User: The target is an endonuclease domain-containing protein from Chitinophagaceae: MKNTTSDSDKHYGYQLADPLFYVALKQYAQRMRAQPTHAEMLLWNALRGKKLDGHKFRRQHIIGRYITDLVCLKKRLIIEIDGLIHQLPDNQQSDAERQEELEGMGFTVTRFTNKEVETQLEDVLEKIGSILNKLQEISTQ

The starting minibinder is: SRAEEIIQEVVEKAVKRYGGKYKDLYKRLLRKAVNATDDEAIELINAALEEVDPGERKDQLVIMLELKREFKRRLAQ

This is the structural model for those sequences.
Amino acid sequence: MKNTTSDSDKHYGYQLADPLFYVALKQYAQRMRAQPTHAEMLLWNALRGKKLDGHKFRRQHIIGRYITDLVCLKKRLIIEIDGLIHQLPDNQQSDAERQEELEGMGFTVTRFTNKEVETQLEDVLEKIGSILNKLQEISTQ
Amino acid sequence: SRAEEIIQEVVEKAVKRYGGKYKDLYKRLLRKAVNATDDEAIELINAALEEVDPGERKDQLVIMLELKREFKRRLAQ
């Protein structure tokens, strides 16, 4: 099992620190792919199959120690879909830590609310497309 | 006991950092984890997450994994 890092998903800097961590994250990501929220389903259906300007997105993908909602690896773009619960002070601290760590790994983090995705999907897709056009592709070294 | 003292300290630090909504859940999780193998700890965390509001589960998974890691580290000190 030498190719766990290259076989399924890049874990970007956390894969060797705690094997328990990666096993738990992987199991939970699989569950969330099977049980998407309504907003997640809407946005994923619009992005899957390279539908937005040929860019490949993955959903419930592990980056570092975090399960991201959507990611385009070649552009290092993470898209997070936030519910209202993330506006509470306790969740704001963990959200800030999450974002700082992901950005420190070279990712751009863009957030949309469930309401924006559910009621303004075309505007969301236009914003994502604009961001993608500005971002440089990462070579797969 | 030493384990209980460490649990109180680890959980109190988590409450100061992340809030007290799941304070009792953290304590119950760590008490069950004292003698747990890694595989058992994953099952314990999965069970604990069923008591967490669905929208908080991604964040709480990371927090619970870190709490378990810190607890075991201090227990082994």

Where do they meet?

Advisor: The binder's helices lie against a target helix running through Leu20, Phe21, Ala24 and Tyr28, a strand carrying Ile67, and a polar patch around Asp95 and Arg98. All structures and binding outcomes here come from computational predictions, not measurements.

User: What happens if the first step mutates binder Leu49 to Lys and Leu65 to Met?

Advisor: The modelled interface deteriorates sharply, and no reliable pose emerges. Leu49 originally rests against target Tyr28, and Leu65 against target Phe21 and Ala24. Disturbing either hydrophobic contact could be responsible.

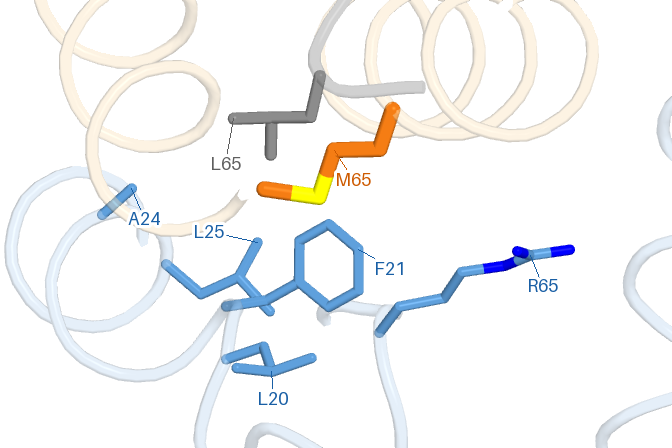
Leu65 to Met near target Phe21 and Ala24, with the old side chain gray, the new one orange and target residues blue. Only one of the repeated predictions is pictured each time, with dashes for its possible hydrogen bonds; the text counts only contacts that most of the models share.

User: And Ala41 to Leu with Glu56 to Ile?

Advisor: This pair is computed to be highly unfavorable. Ala41 only grazes target Leu20, while Glu56 lies against target Ile85. The variant's placement is too uncertain to reveal a cause.

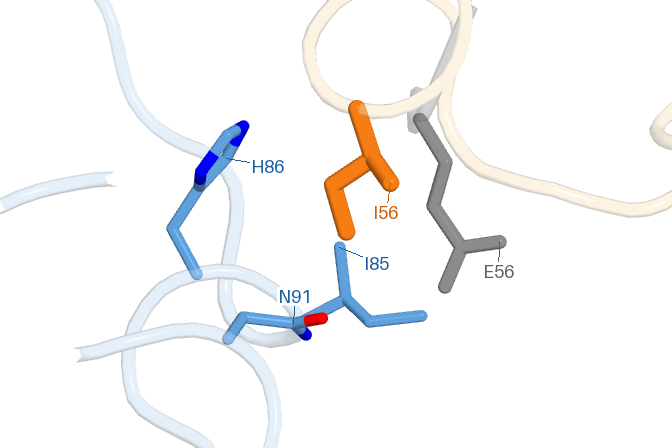
Glu56 to Ile near target Ile85, His86 and Asn91.

User: What about Asp59 to Asn?

Advisor: It is expected to enhance affinity greatly and becomes the current lead. Asp59 forms a salt bridge with target Arg98 but sits close to negatively charged target Asp95. Neutral Asn hydrogen-bonds to both and touches target Ser94, probably relieving repulsion while keeping a polar connection.

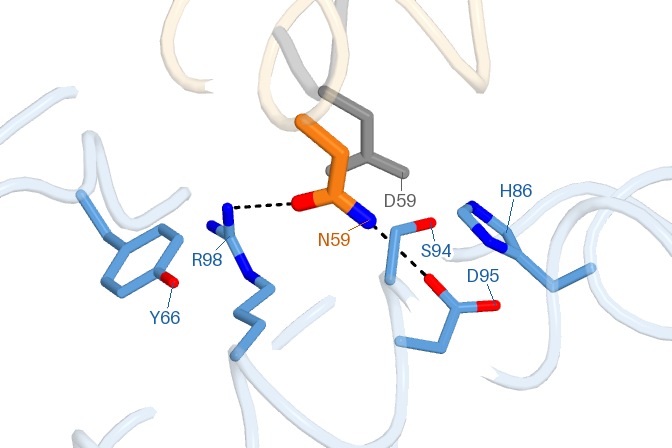
Asp59 to Asn beside target Ser94, Asp95 and Arg98.

User: How does Leu61 to Phe fare?

Advisor: The modelled interface deteriorates markedly. Phe keeps Leu's contacts with target Leu25 and Tyr28 and adds Ala24, but binder Tyr18 and Ile42 lose contacts elsewhere. The larger ring may disturb the surrounding fit.

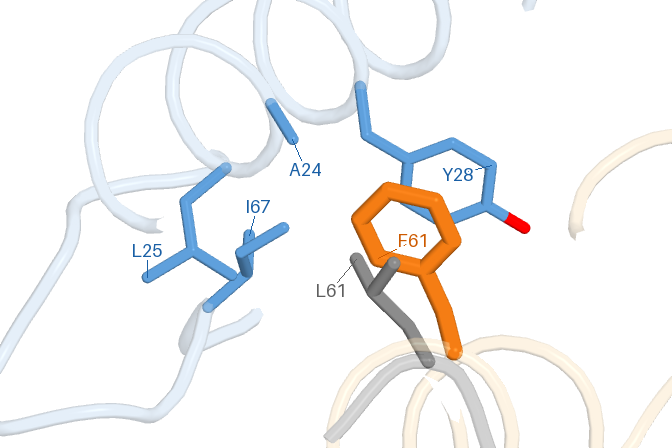
Leu61 to Phe among target Ala24, Leu25 and Tyr28.

User: Next, Glu56 to Asp and Arg69 to Gln?

Advisor: Together they are expected to reduce affinity. Asp56 hydrogen-bonds to target Asn91 but gives up Glu's packing there and on target Ile85. Gln69 likewise trades packing on target Asp18 for a hydrogen bond. The shorter side chains may cover too little surface.

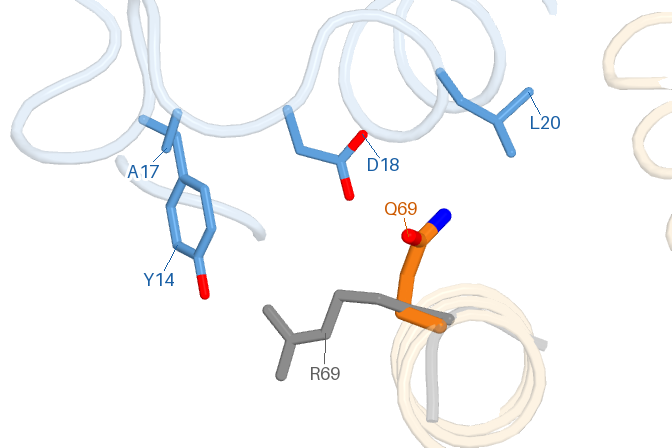
Arg69 to Gln near target Asp18 and Leu20.

User: What does Gln8 to Asn do?

Advisor: Predicted affinity is essentially unchanged, so the current lead stays. Neither side chain makes a lasting contact with the target.

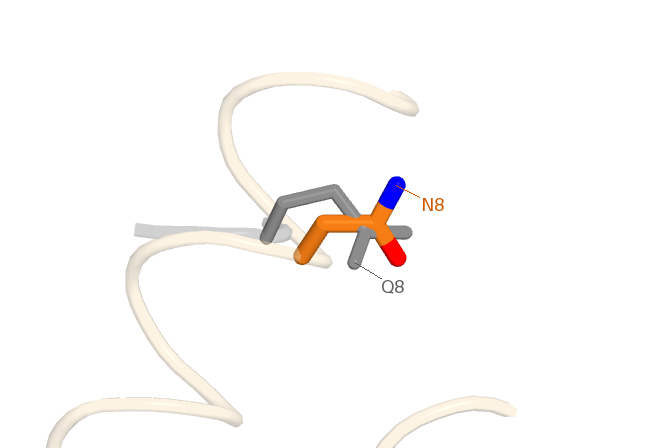
Gln8 to Asn, with no target residue close enough to draw.

User: And Lys68 to Phe?

Advisor: The modelled interface improves, and this mutation is carried forward. Lys68 touches target Leu20 and pairs with target Asp18. Phe keeps the Leu20 contact, plausibly a better match for a nonpolar ring, while binder Arg69 takes over the salt bridge.

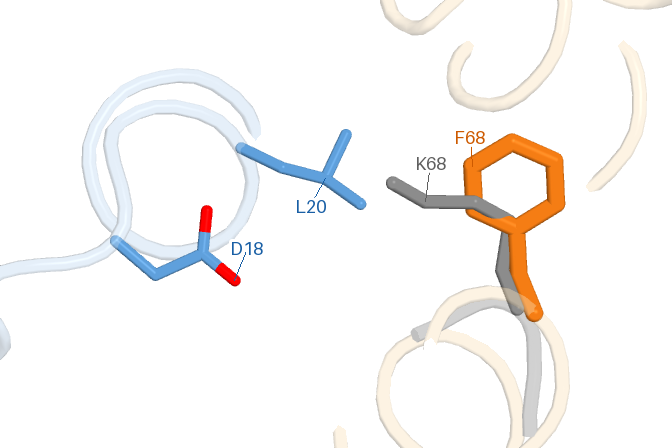
Lys68 to Phe beside target Asp18 and Leu20.

User: How about Lys58 to Arg?

Advisor: That is computed to be unfavorable. Both side chains lie against target Met32 and Ile67 and pair with target Asp69. Arg adds bonds to target Glu80 and the Ile67 backbone, but loses the hydrogen bond to target Gln60, while binder Asn59 loses its bond to target Arg98. The broader tip may fit this network less well.

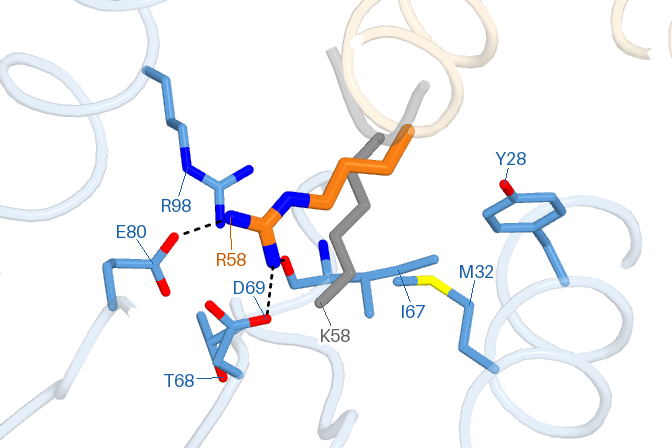
Lys58 to Arg among target Met32, Ile67, Asp69 and Glu80.

User: Suppose Glu50 goes to Tyr and Asn59 to Asp?

Advisor: The pair is expected to reduce affinity substantially. Tyr50 only brushes target Arg31, where Glu forms a salt bridge. Asp59 replaces Asn's hydrogen bonds with a salt bridge to target Arg98 and a like charge beside target Asp95. Both could contribute.

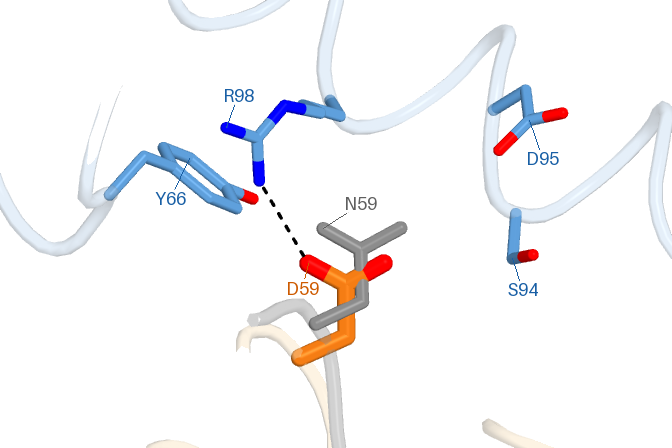
Asn59 to Asp near target Tyr66, Asp95 and Arg98.

User: What about Lys58 to Ile?

Advisor: The modelled interface deteriorates severely, and the binder shifts. Ile touches target Tyr28 instead of Met32 and Ile67, and cannot bond to target Gln60 or Asp69. This suggests Lys helps fix the pose.

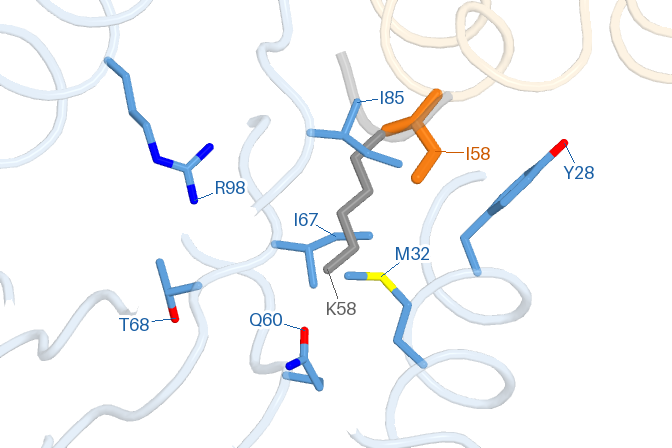
Lys58 to Ile near target Tyr28, Met32, Gln60 and Ile67.

User: And Leu49 to Ala?

Advisor: It is computed to be unfavorable. Ala still touches target Tyr28, but a methyl group presumably covers less of the ring than Leu does.

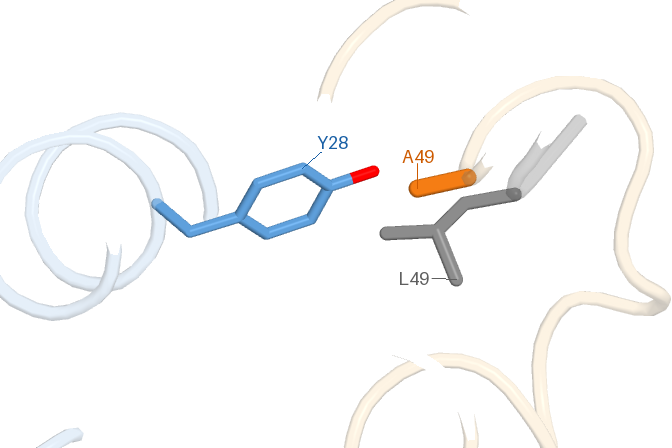
Leu49 to Ala beside target Tyr28.

User: What comes of Asn46 to Phe with Arg74 to Leu?

Advisor: This step is expected to enhance affinity, and both mutations join the current lead. Asn46 merely skims target Tyr28 and Arg31, whereas Phe settles against both, plus target Ala24 and Gln27. Position 74 has no stable target contact either way, so the ring is the likelier cause, though it is not tested alone.

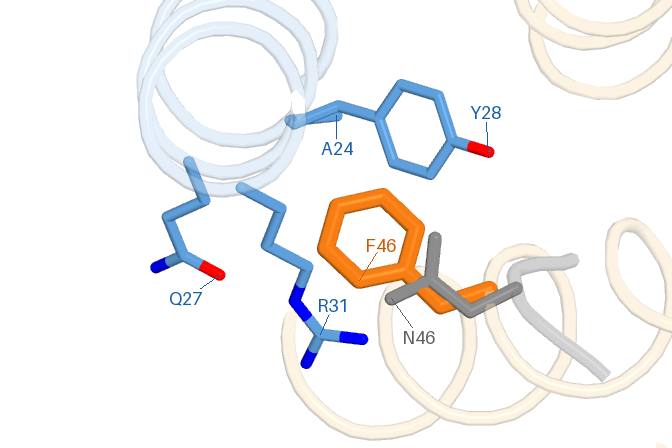
Asn46 to Phe against target Ala24, Gln27, Tyr28 and Arg31.

User: What about Asn59 to Asp by itself?

Advisor: The modelled interface deteriorates. Asn's hydrogen bonds to target Ser94, Asp95 and Arg98 give way to the Arg98 salt bridge. That attraction apparently fails to offset placing a negative charge beside Asp95.

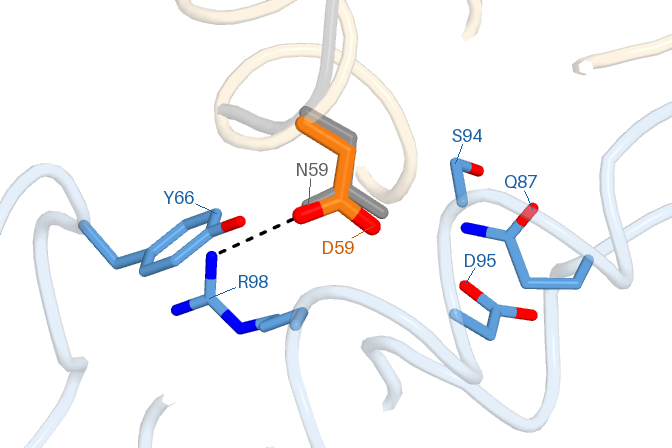
Asn59 to Asp among target Ser94, Asp95 and Arg98.

User: And Ile63 to Val with Leu65 to His?

Advisor: They are computed to be strongly unfavorable. Val63 loses only a faint contact with target Ser94. His65 keeps target Phe21 and hydrogen-bonds to target Asp18, but abandons target Leu20 and Ala24, and binder Glu66 and Phe68 also lose packing. A polar ring on this greasy patch is the likelier culprit.

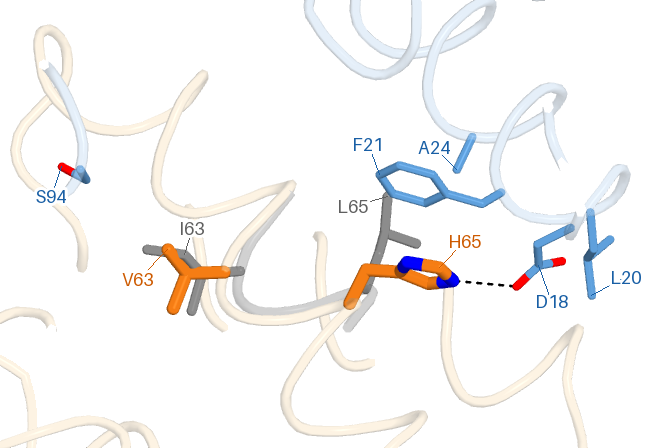
Leu65 to His and Ile63 to Val, with target Leu20, Phe21, Ala24 and Ser94.

User: How do Asp38 to Glu and Phe46 to Leu compare?

Advisor: The modelled interface is about as good, and neither is adopted. Glu38 touches target Leu20 as Asp does. Leu46 retains only target Tyr28 among Phe's partners, which hints that the ring's wider reach is not essential.

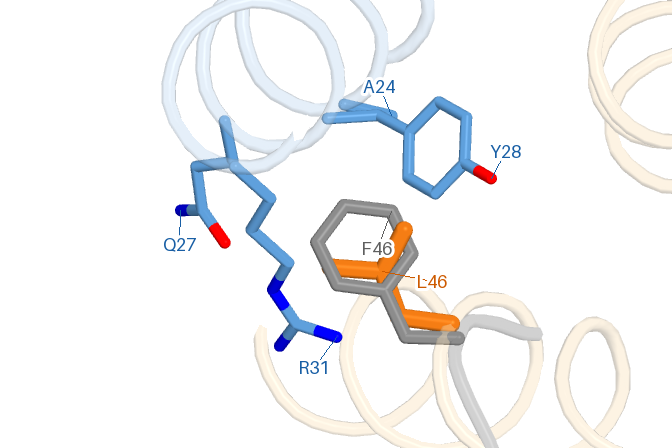
Phe46 to Leu near target Ala24, Gln27, Tyr28 and Arg31.

User: What about Lys21 to Gln and Arg69 to Tyr?

Advisor: They are computed to be roughly neutral, so the current lead stands. Position 21 stays at the fringe of the interface. Tyr69 exchanges the salt bridge with target Asp18 for hydrogen bonds to that residue and the target Leu20 backbone, and reaches target Phe21. Gains and losses may balance.

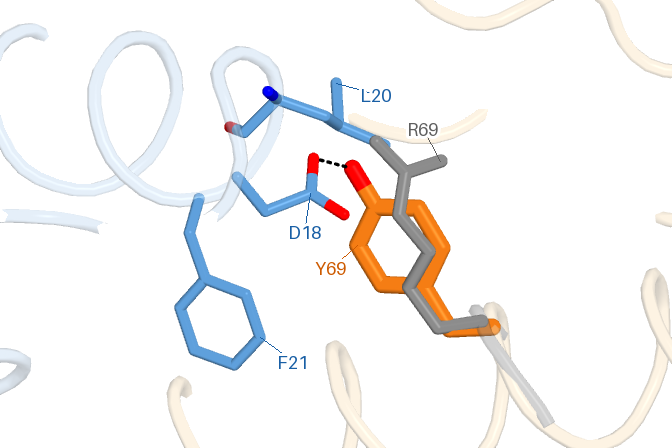
Arg69 to Tyr beside target Asp18, Leu20 and Phe21.

User: And Arg57 to Gln with Val62 to Leu?

Advisor: These are expected to reduce affinity. Gln57 hydrogen-bonds to target Tyr28, which Arg hardly reaches, and Leu62 adds target Phe21 and Leu25 to Val's contacts with target Arg65 and Tyr66. However, binder Tyr18 and Asn59 lose hydrogen bonds to target Glu97 and Arg98 respectively, perhaps outweighing those additions.

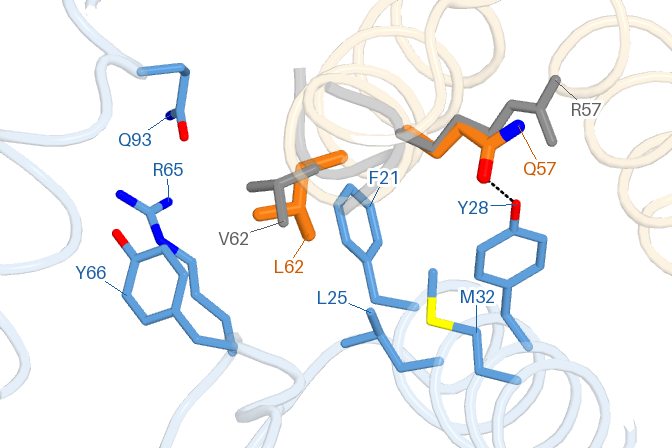
Val62 to Leu and Arg57 to Gln near target Phe21, Leu25, Tyr28 and Tyr66.

User: What does Leu61 to Lys do?

Advisor: The modelled interface deteriorates drastically, leaving no dependable pose. Leu61 nestles against target Leu25 and Tyr28, where burying a charge would probably be costly.

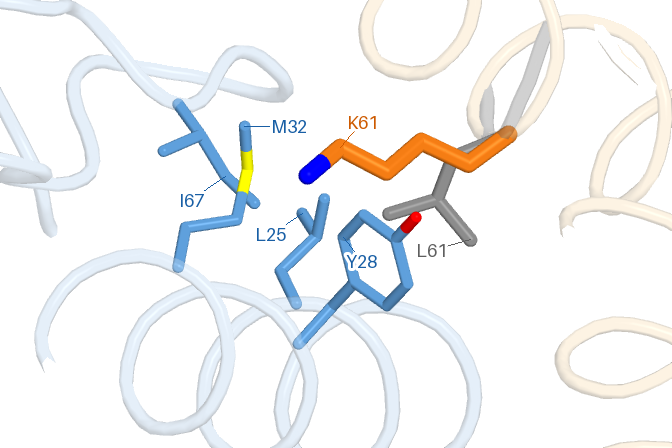
Leu61 to Lys, overlaid on the earlier pose, near target Leu25 and Tyr28.

User: And Lys58 to Leu?

Advisor: It is computed to be very unfavorable, and the binder cannot be placed with confidence. Like Ile, Leu lacks the reach and amino group with which Lys engages target Gln60 and Asp69, a likely explanation for both results.

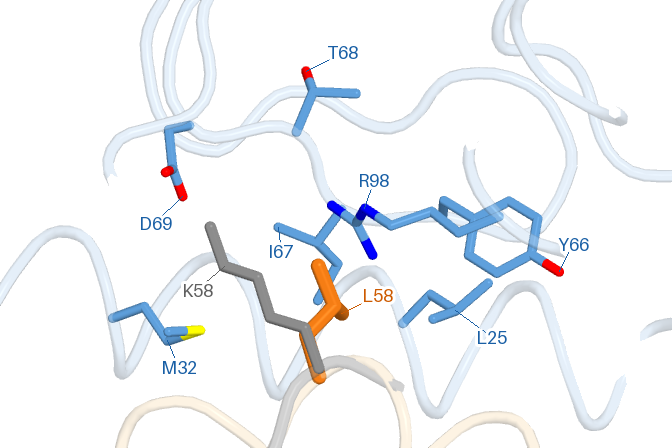
Lys58 to Leu, overlaid on the earlier pose, near target Met32, Ile67 and Asp69.

User: Which design comes out best overall?

Advisor: The one carrying Asp59 to Asn, Lys68 to Phe, Asn46 to Phe and Arg74 to Leu. It has a confidently modelled interface and is expected to enhance affinity greatly over the start: SRAEEIIQEVVEKAVKRYGGKYKDLYKRLLRKAVNATDDEAIELIFAALEEVDPGERKNQLVIMLELFREFKRLLAQ

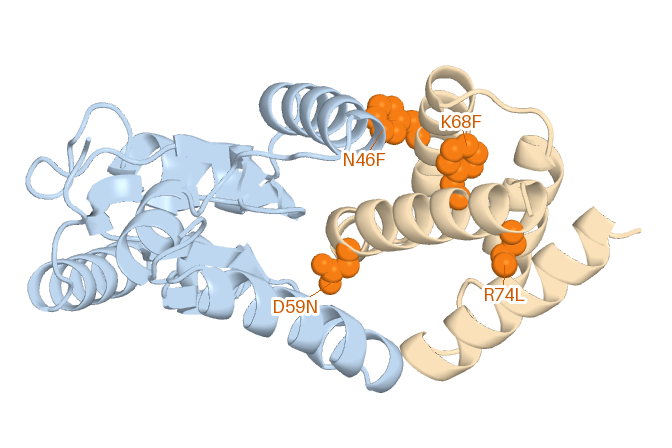
The final complex, with the target pale blue, the binder pale orange and side chains that differ from the start as orange spheres.

User: So what does this target want from a binder?

Advisor: The predictions favor hydrophobic side chains along the target helix: binder Leu49 and Leu61 against target Tyr28, Leu65 over target Phe21 and Ala24, and Phe68 on target Leu20. Phe or Leu at binder position 46 appears suitable, though the evidence comes from paired mutations.

In the polar region, they favor binder Lys58 reaching target Gln60 and Asp69, and neutral Asn59 bridging target Asp95 and Arg98. They argue against Arg, Ile or Leu at binder position 58, Asp at 59, Phe or Lys at 61, Ala at 49 and probably His at 65. Added contacts are a poor guide when they come at the expense of existing hydrogen bonds.